# Substitutions in a nanobody modelled against a YokE-like PH domain

The target was a YokE-like PH domain-containing protein from Bacillaceae, of which the sequence used may represent one domain. The site comprised a β-strand available for backbone pairing, together with neighbouring strands and loops.

Target sequence: MNRKITLQQDENVLSSLTGLFESFDGMQNVYFGDLFLTNKRIFVVSNKLINVKVSLWFEGEKVGNVGHSKLIVGEHRITVRWTYKGNLHHFMKTFQQLNVNA

Starting nanobody (VHH, 123 residues): EVQLLESGGGEVQPGGSLRLSCAASGFTFSSYFMSWYRQAPGKQREWVSTIGRRGTTYYAESVKGRFTISRDNAKNTLYLQMSSLRAEDTAVYYCAKHKSGIIIENGGGGAYWGQGTLVTVKP

Predicted starting complex, target first:
């Protein structure tokens, strides 16, 4: 599967996962696809029939994690339910170390 | 009441430039991510560019290197400087206010929209 992320100026992919994600921003959604961690955002790409691309930019947002599988960016929550490819531990540790609000 | 008033659209030759403006009122402008979207006839509205609360800028691949988004928080105004315009840039351009840093590239759920300003790049 060929998924594209358009990197912004000075943006680098630090980690990525392929798997099943549950996200919530007023509605619960479950995606199978890619989750990219960059130095600037979490980027979600679904491989469903409808191409879903969502950016959760870190700038000015409260970011954090709960346990080893839930990410928080502002009011948005992503739970990694299942990982097909990638290293969840590395992904979560890398996200925790970014701490863009501290 | 939130109001977003776009201006600066018009007709331009290929390779030309235009500067769009969006006058904002009814909210604390500096506290929000602001975006430009566009919609060509018969097509889905698509994301163009976003600027964050601290001024960090983000661009769709199709406009990267040609368009520059900026904001003037003292004037409550969002700008889009467009250059190297092409026929495929012909669209109604919309200013959008976002609740947070969440940007949906195919559509714009949760955003407030202006009336739009038409940009026509002549054949």
């Amino acid at each position: 599967m060929n998924r594209k992320i358009t990197l912004q100026q000075d943006e680098n992919v630090l980690s990525s996962l392929t798997g099943l994600f549950e996200s919530f921003d007023g509605m619960q959604n479950v995606y199978f696809g890619d989750l990219f961690l960059t130095n600037k955002r979490i980027f979600v790409v679904s491989n469903k029939l409808i191409n879903v691309k969502v950016s959760l930019w870190f700038e000015g947002e409260k970011v954090g994690n709960v346990g080893h599988s839930k990410l928080i960016v502002g009011e948005h929550r992503i739970t990694v339910r299942w990982t097909y490819k990638g290293n969840l531990h590395h992904f979560m540790k890398t996200f925790q170390q970014l701490n863009v609000n501290a | 009441e939130v109001q977003l008033l776009e201006s600066g659209g018009g007709e331009v030759q290929p390779g030309g430039s235009l500067r769009l403006s969006c006058a904002a009122s009814g909210f604390t402008f500096s506290s929000y991510f602001m975006s430009w979207y566009r919609q060509a006839p018969g097509k889905q509205r698509e994301w163009v560019s976003t600027i964050g609360r601290r001024g960090t800028t983000y661009y769709a691949e199709s406009v990267k290197g040609r368009f520059t988004i900026s904001r003037d928080n003292a004037k409550n105004t969002l700008y889009l400087q467009m250059s190297s315009l092409r026929a495929e840039d012909t669209a109604v351009y919309y200013c959008a206010k976002h609740k947070s840093g969440i940007i949906i590239e195919n559509g714009g759920g949760g955003a407030y929209w202006g009336q739009g300003t038409l940009v026509t790049v002549k054949p």

All structures and outcomes described here were computed, and none was measured experimentally. Residues are numbered sequentially along each chain, not by an antibody scheme. At each step, substitutions were made in the template, meaning the best design up to that point.

## 1. I103L

Binder Ile103, in CDR3, paired through its backbone with target Ser55 and lay against target Trp57. The prediction placed I103L below the template. No reliable pose emerged. Because leucine matches isoleucine in size, the loss of β-branching, which suits an extended strand, may have been responsible.

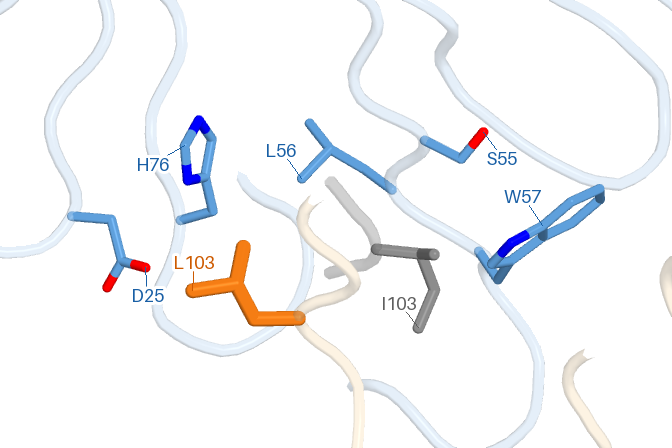
I103L laid onto the template pose, with the old side chain gray, the new one orange and target residues, including Ser55 and Trp57, blue. The close-ups each come from a single predicted structure, whose polar contacts are dashed; the description keeps to bonds found in a majority of the models.

## 2. H98P+G109S

Neither His98 nor Gly109 of the binder's CDR3 had a persistent target contact. The H98P+G109S variant was predicted to bind less tightly than the template. Its placement was uncertain, and direct contacts did not explain the decline, although either substitution could have altered the loop's shape.

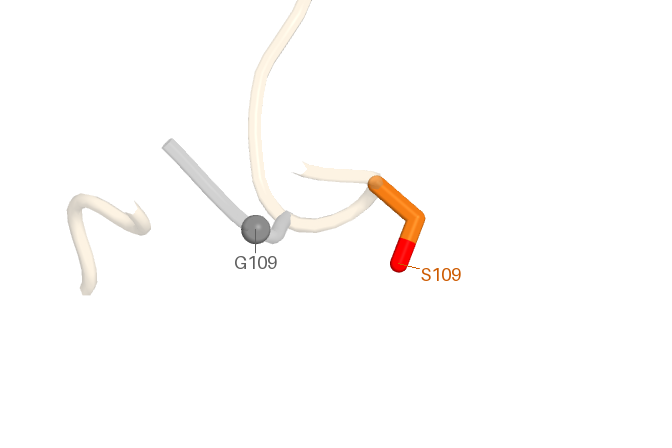
G109S laid onto the template pose, with no target residue near enough to be drawn.

## 3. R53N+Y58L

In CDR2, binder Arg53 formed a salt bridge with target Glu61 and a hydrogen bond to the target's Gly60 backbone. Binder Tyr58 rested on target Gln8 and Trp57 and hydrogen-bonded to target Glu59. Altering the binder by R53N+Y58L loosened its modelled grip, and the complex was poorly defined. Loss of the positive charge, the aromatic ring or both was a plausible cause.

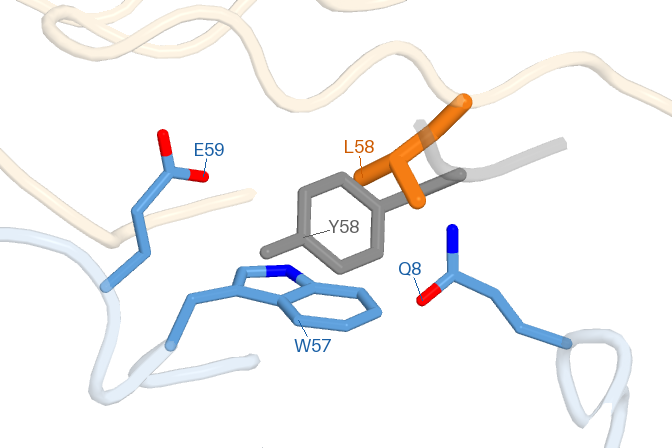
Y58L beside target Gln8, Trp57 and Glu59.

## 4. Y59T+I102V

The backbone of binder Tyr59 hydrogen-bonded to target Gln8, while binder Ile102 contacted target Asp25, Leu56 and His76. The computed effect of Y59T+I102V was a looser hold, with no dependable geometry. Valine may have been too short to span those partners, but its effect could not be separated from that of Y59T.

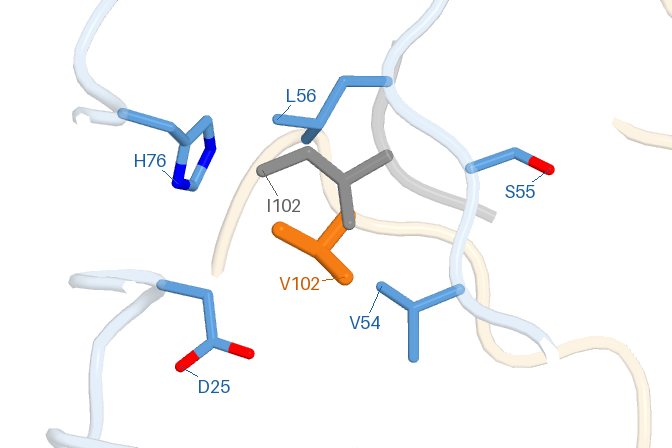
I102V among target Asp25, Val54, Leu56 and His76.

## 5. N106S

Binder Asn106, in CDR3, hydrogen-bonded to the backbone of target Asn51. When N106S was introduced, predicted binding was essentially unchanged, and the template was retained.

Serine only grazed target Asn51 and Val52. Elsewhere, binder Arg54, Thr56 and Lys99 gained contacts with target Gly60, Glu59 and Asp25, respectively, while binder Tyr58 lost its hydrogen bond to target Glu59. The asparagine's bond appeared dispensable, or was offset by these adjustments.

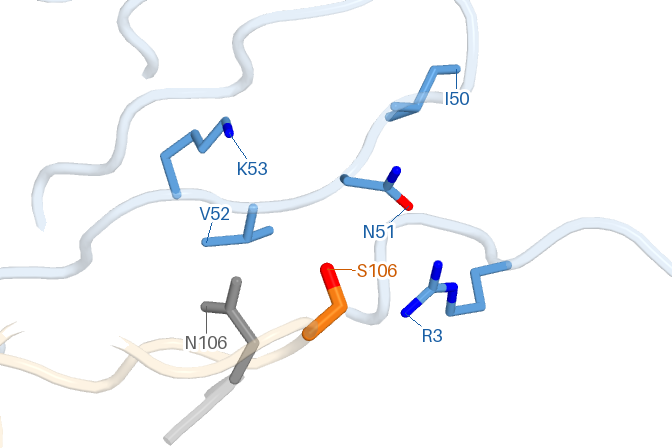
N106S near target Asn51, Val52 and Lys53.

## 6. G101F+E105L

The backbone of binder Gly101 hydrogen-bonded to target Trp57 and Glu61. Binder Glu105 lay against target Phe43 and Lys53 and paired with the latter's backbone. Modelled binding was impaired in the G101F+E105L variant, which could not be placed with confidence. A phenyl ring may have crowded the paired strands, or leucine may have suited the lysine's surroundings less well than glutamate.

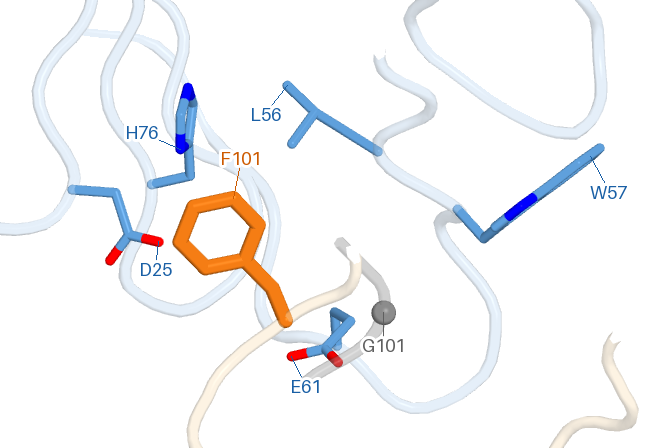
G101F laid onto the template pose, near target Leu56, Trp57 and Glu61.

## 7. R54G+I104A

Binder Arg54 hydrogen-bonded through its backbone to target Glu59, and binder Ile104 rested on target Val54. The prediction placed R54G+I104A about level with the template, which was kept. The glycine made only marginal contact with target Glu59, as did the alanine with target Lys53 and Val54. Neither large side chain therefore seemed essential.

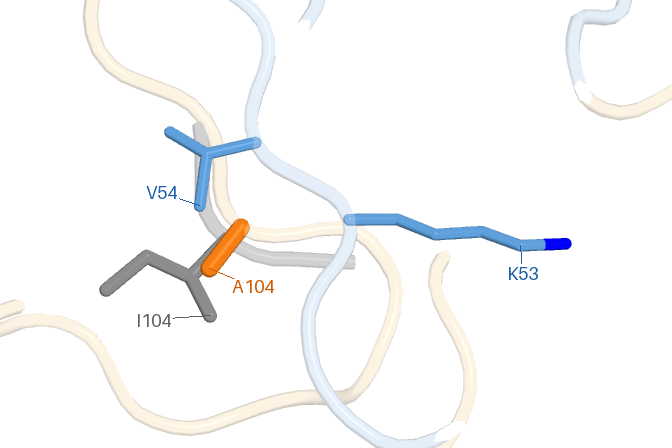
I104A beside target Lys53 and Val54.

## 8. Y58I+I103N

Binder Tyr58 and Ile103 both leaned on target Trp57 and hydrogen-bonded to target Glu59 and Ser55, respectively. The Y58I+I103N variant was expected to bind less tightly than the template. No convincing complex was obtained. Removing a ring and introducing a polar amide may have depleted the hydrophobic packing around the tryptophan.

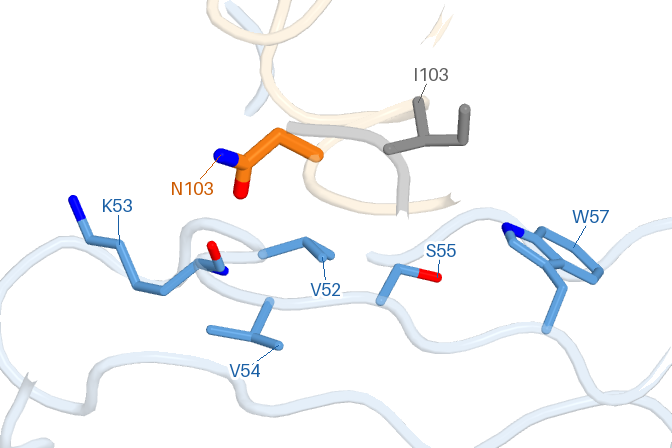
I103N alongside target Val54, Ser55 and Trp57.

## 9. F33L+I103Y

Binder Phe33, in CDR1, contacted target Trp57 and Glu59, sharing the tryptophan with binder Ile103. With F33L+I103Y in place, the binder's predicted grip loosened and its pose was unresolved. Tyrosine may have been too bulky for the paired strand, although loss of the CDR1 ring could also have contributed.

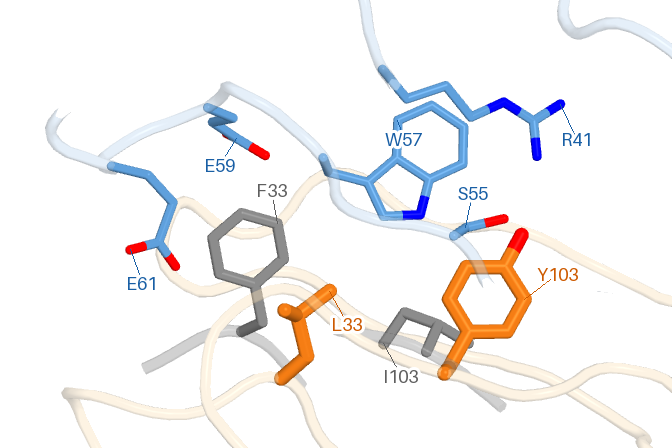
F33L+I103Y with target Arg41, Ser55, Trp57 and Glu59.

## 10. F33L+G52S

Binder Phe33 lay against target Trp57 and Glu59, whereas binder Gly52, in CDR2, only brushed that glutamate. The modelled effect of F33L+G52S was a looser hold, without a trustworthy pose. Both variants containing F33L had declined, consistent with a role for the ring, but neither isolated it.

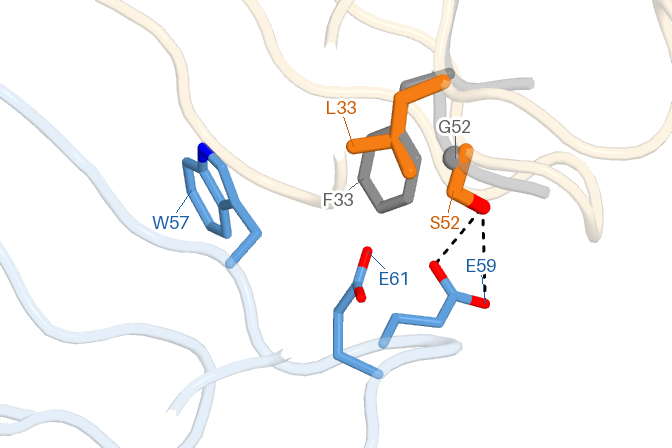
F33L+G52S near target Trp57, Glu59 and Glu61.

## 11. I102R+I103V

Binder Ile102 sat against target Asp25, Leu56 and His76, and binder Ile103 engaged target Ser55 and Trp57. When I102R+I103V was introduced, predicted binding improved greatly, and the variant became the template.

Binder Arg102 kept the earlier partners, reached target Val54 and formed a salt bridge with target Asp25. Binder Val103 preserved both the strand pairing and the tryptophan contact. Binder Ser100 gained a hydrogen bond to target His76, and target Glu59 engaged binder Thr56 more fully while losing its bond to binder Tyr58. Arginine's length and charge probably suited this partly acidic patch while valine maintained β-branching, but neither substitution was tested alone.

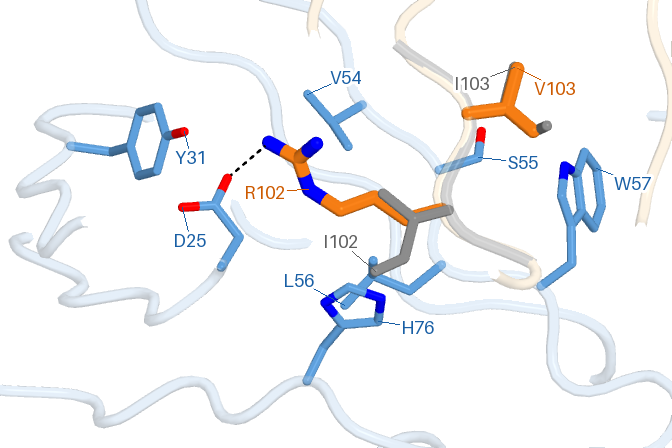
I102R+I103V with target Asp25, Val54, Ser55, Leu56, Trp57 and His76.

## 12. S100N+E105A

Binder Ser100 hydrogen-bonded to target His76. In this template, binder Glu105 formed a salt bridge with target Arg41 besides contacting target Phe43 and Lys53. Computed binding was severely impaired in the S100N+E105A variant, and no reliable pose remained. Alanine lacks glutamate's reach and charge, and asparagine may have fitted poorly beside the histidine, so either could have been responsible.

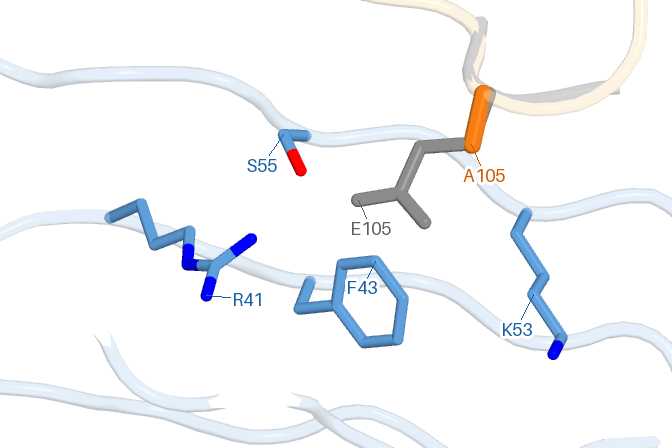
E105A near target Arg41, Phe43 and Lys53.

## 13. G101A+I104A

Binder Gly101 made backbone hydrogen bonds to target Trp57 and Glu61, and binder Ile104 contacted target Val54. The prediction placed G101A+I104A above the template, and both substitutions were carried forward.

Binder Ala101 kept the bond to target Trp57 and packed against both that residue and target Glu61, although the bond to the glutamate disappeared. Binder Ala104 scarcely reached the target. Binder Phe33, Lys99 and Asn106 lost contacts with target Glu59, Glu75 and Lys53, respectively. The methyl group at binder position 101 may have filled a space too small for phenylalanine. The neutral result for I104A with R54G supported this reading without establishing it.

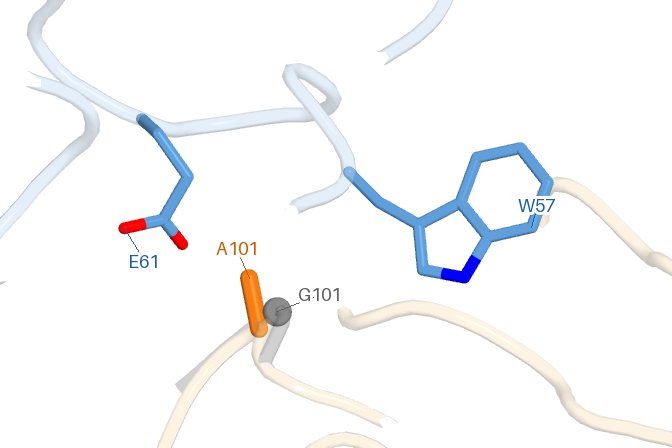
G101A beside target Trp57 and Glu61.

## 14. V103R

Binder Val103 paired with the backbone of target Ser55 and touched target Trp57. Taken alone, V103R was predicted to make binding far weaker than in the template. The variant had no well-defined pose. A long, charged side chain probably suited this strand position much less than a compact, β-branched one.

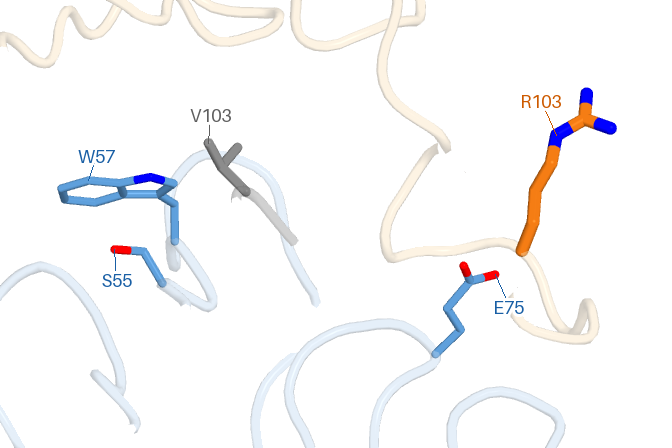
V103R laid onto the template pose, with target Ser55, Trp57 and Glu75.

## 15. T56S

Binder Thr56, in CDR2, lay against target Glu59 and hydrogen-bonded to it through both backbone and side chain. Altering the binder by T56S tightened its modelled grip, and this variant became the template. Serine made the same interactions, so the contacts did not explain the gain. Removing the methyl group may have let the hydroxyl sit more comfortably.

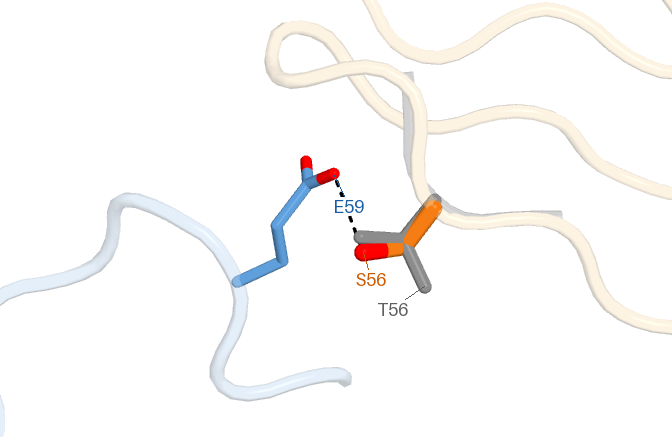
T56S beside target Glu59.

## 16. Y58V+E105V

Binder Tyr58 covered target Gln8 and Trp57, while binder Glu105 engaged target Phe43 and Lys53. The computed effect of Y58V+E105V was a much looser hold, with the binder's placement left uncertain. Valine may have lacked the reach needed at either position, but the two contributions were not separated.

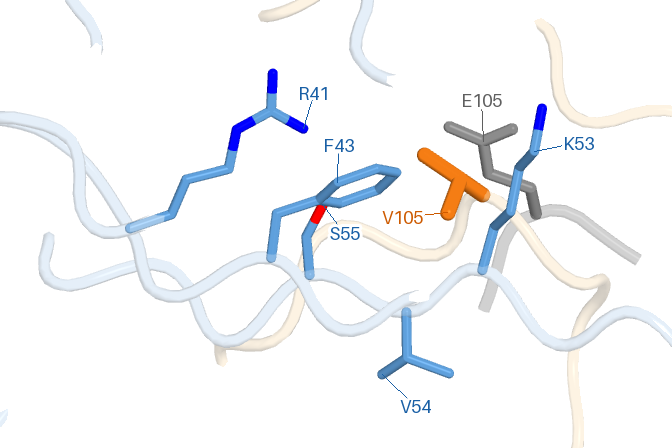
E105V laid onto the template pose, near target Arg41, Phe43 and Lys53.

## 17. R54N+E105D

Binder Arg54 contacted target Glu59 and Gly60, and binder Glu105 spanned target Phe43 and Lys53. When R54N+E105D was introduced, predicted binding was greatly weakened.

Binder Asn54 added a hydrogen bond to target Glu59 but no longer packed against target Gly60. Binder Asp105 stayed paired with target Lys53 but lost target Phe43, and binder Arg102 gained a hydrogen bond to target Tyr31. Since glycine had been tolerated at binder position 54 in an earlier background, the shorter acid was the likelier cause, though this remained an inference.

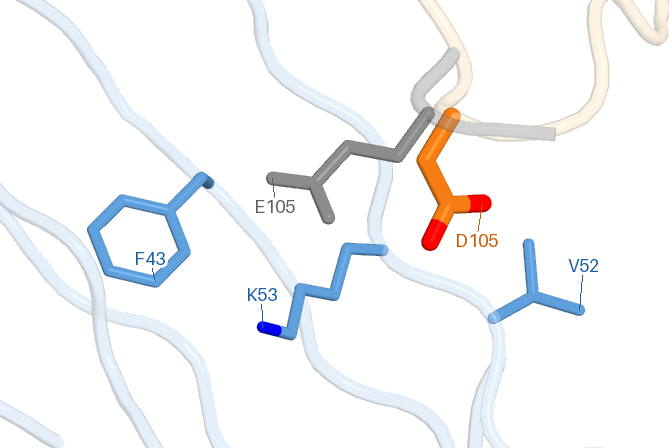
E105D with target Phe43, Val52 and Lys53.

## 18. V103D

Binder Val103 supplied backbone pairing with target Ser55 and hydrophobic contact with target Trp57. Modelled binding was strongly impaired in the V103D variant, for which no dependable complex emerged. Aspartate is a poor strand former, and its charge was probably unfavorable against the indole ring.

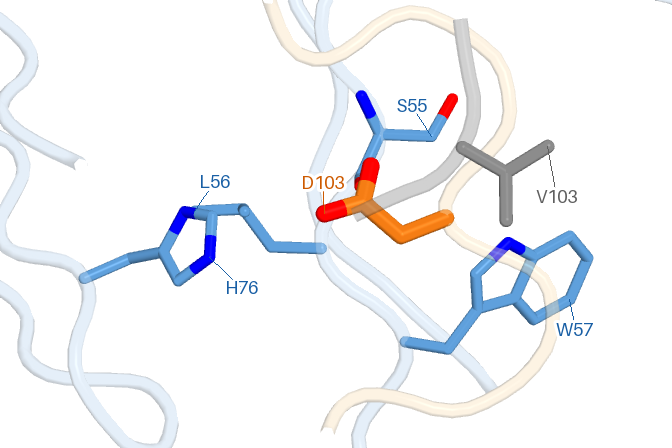
V103D near target Ser55, Leu56 and Trp57.

## Final design and target preferences

The best design was that of step 15, carrying T56S+G101A+I102R+I103V+I104A. It ranked far above the starting nanobody, and its interface was predicted with confidence.

Final sequence: EVQLLESGGGEVQPGGSLRLSCAASGFTFSSYFMSWYRQAPGKQREWVSTIGRRGSTYYAESVKGRFTISRDNAKNTLYLQMSSLRAEDTAVYYCAKHKSARVAENGGGGAYWGQGTLVTVKP

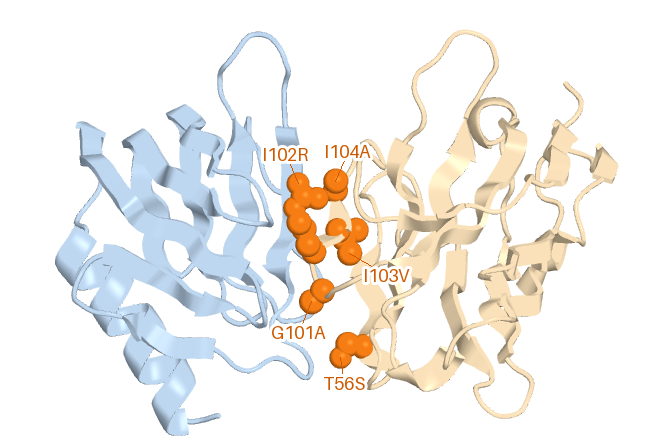
The final complex, with the target pale blue, the binder pale orange and side chains that differ from the start shown as orange spheres.

The predictions favored a CDR3 strand whose positions 101, 103 and 105 paired with the backbone of target Trp57, Ser55 and Lys53. The preferred binder side chains were a small alanine at 101, a β-branched hydrophobic residue at 103 and a glutamate at 105, long enough to reach target Phe43. The best designs also had binder Ser100 against target His76, and binder Arg102 across target Val54, Leu56 and His76. The arginine's salt bridge to target Asp25 was absent from the final model, so its reach may have mattered as much as its charge.

Outside CDR3, the favored designs kept the aromatic binder residues Phe33 and Tyr58 on target Trp57. They surrounded target Glu59 with CDR2 backbone groups and the small hydroxyl side chain of binder Ser56, and matched target Glu61 with binder Arg53. Large side chains appeared unnecessary at binder positions 54, 104 and 106.

The predictions most directly disfavored leucine or a charged residue at binder position 103. On the less certain evidence of paired substitutions, they also disfavored a bulky residue at 101, asparagine or tyrosine at 103, removal of the rings at 33 and 58, and a shorter or nonpolar residue at 105.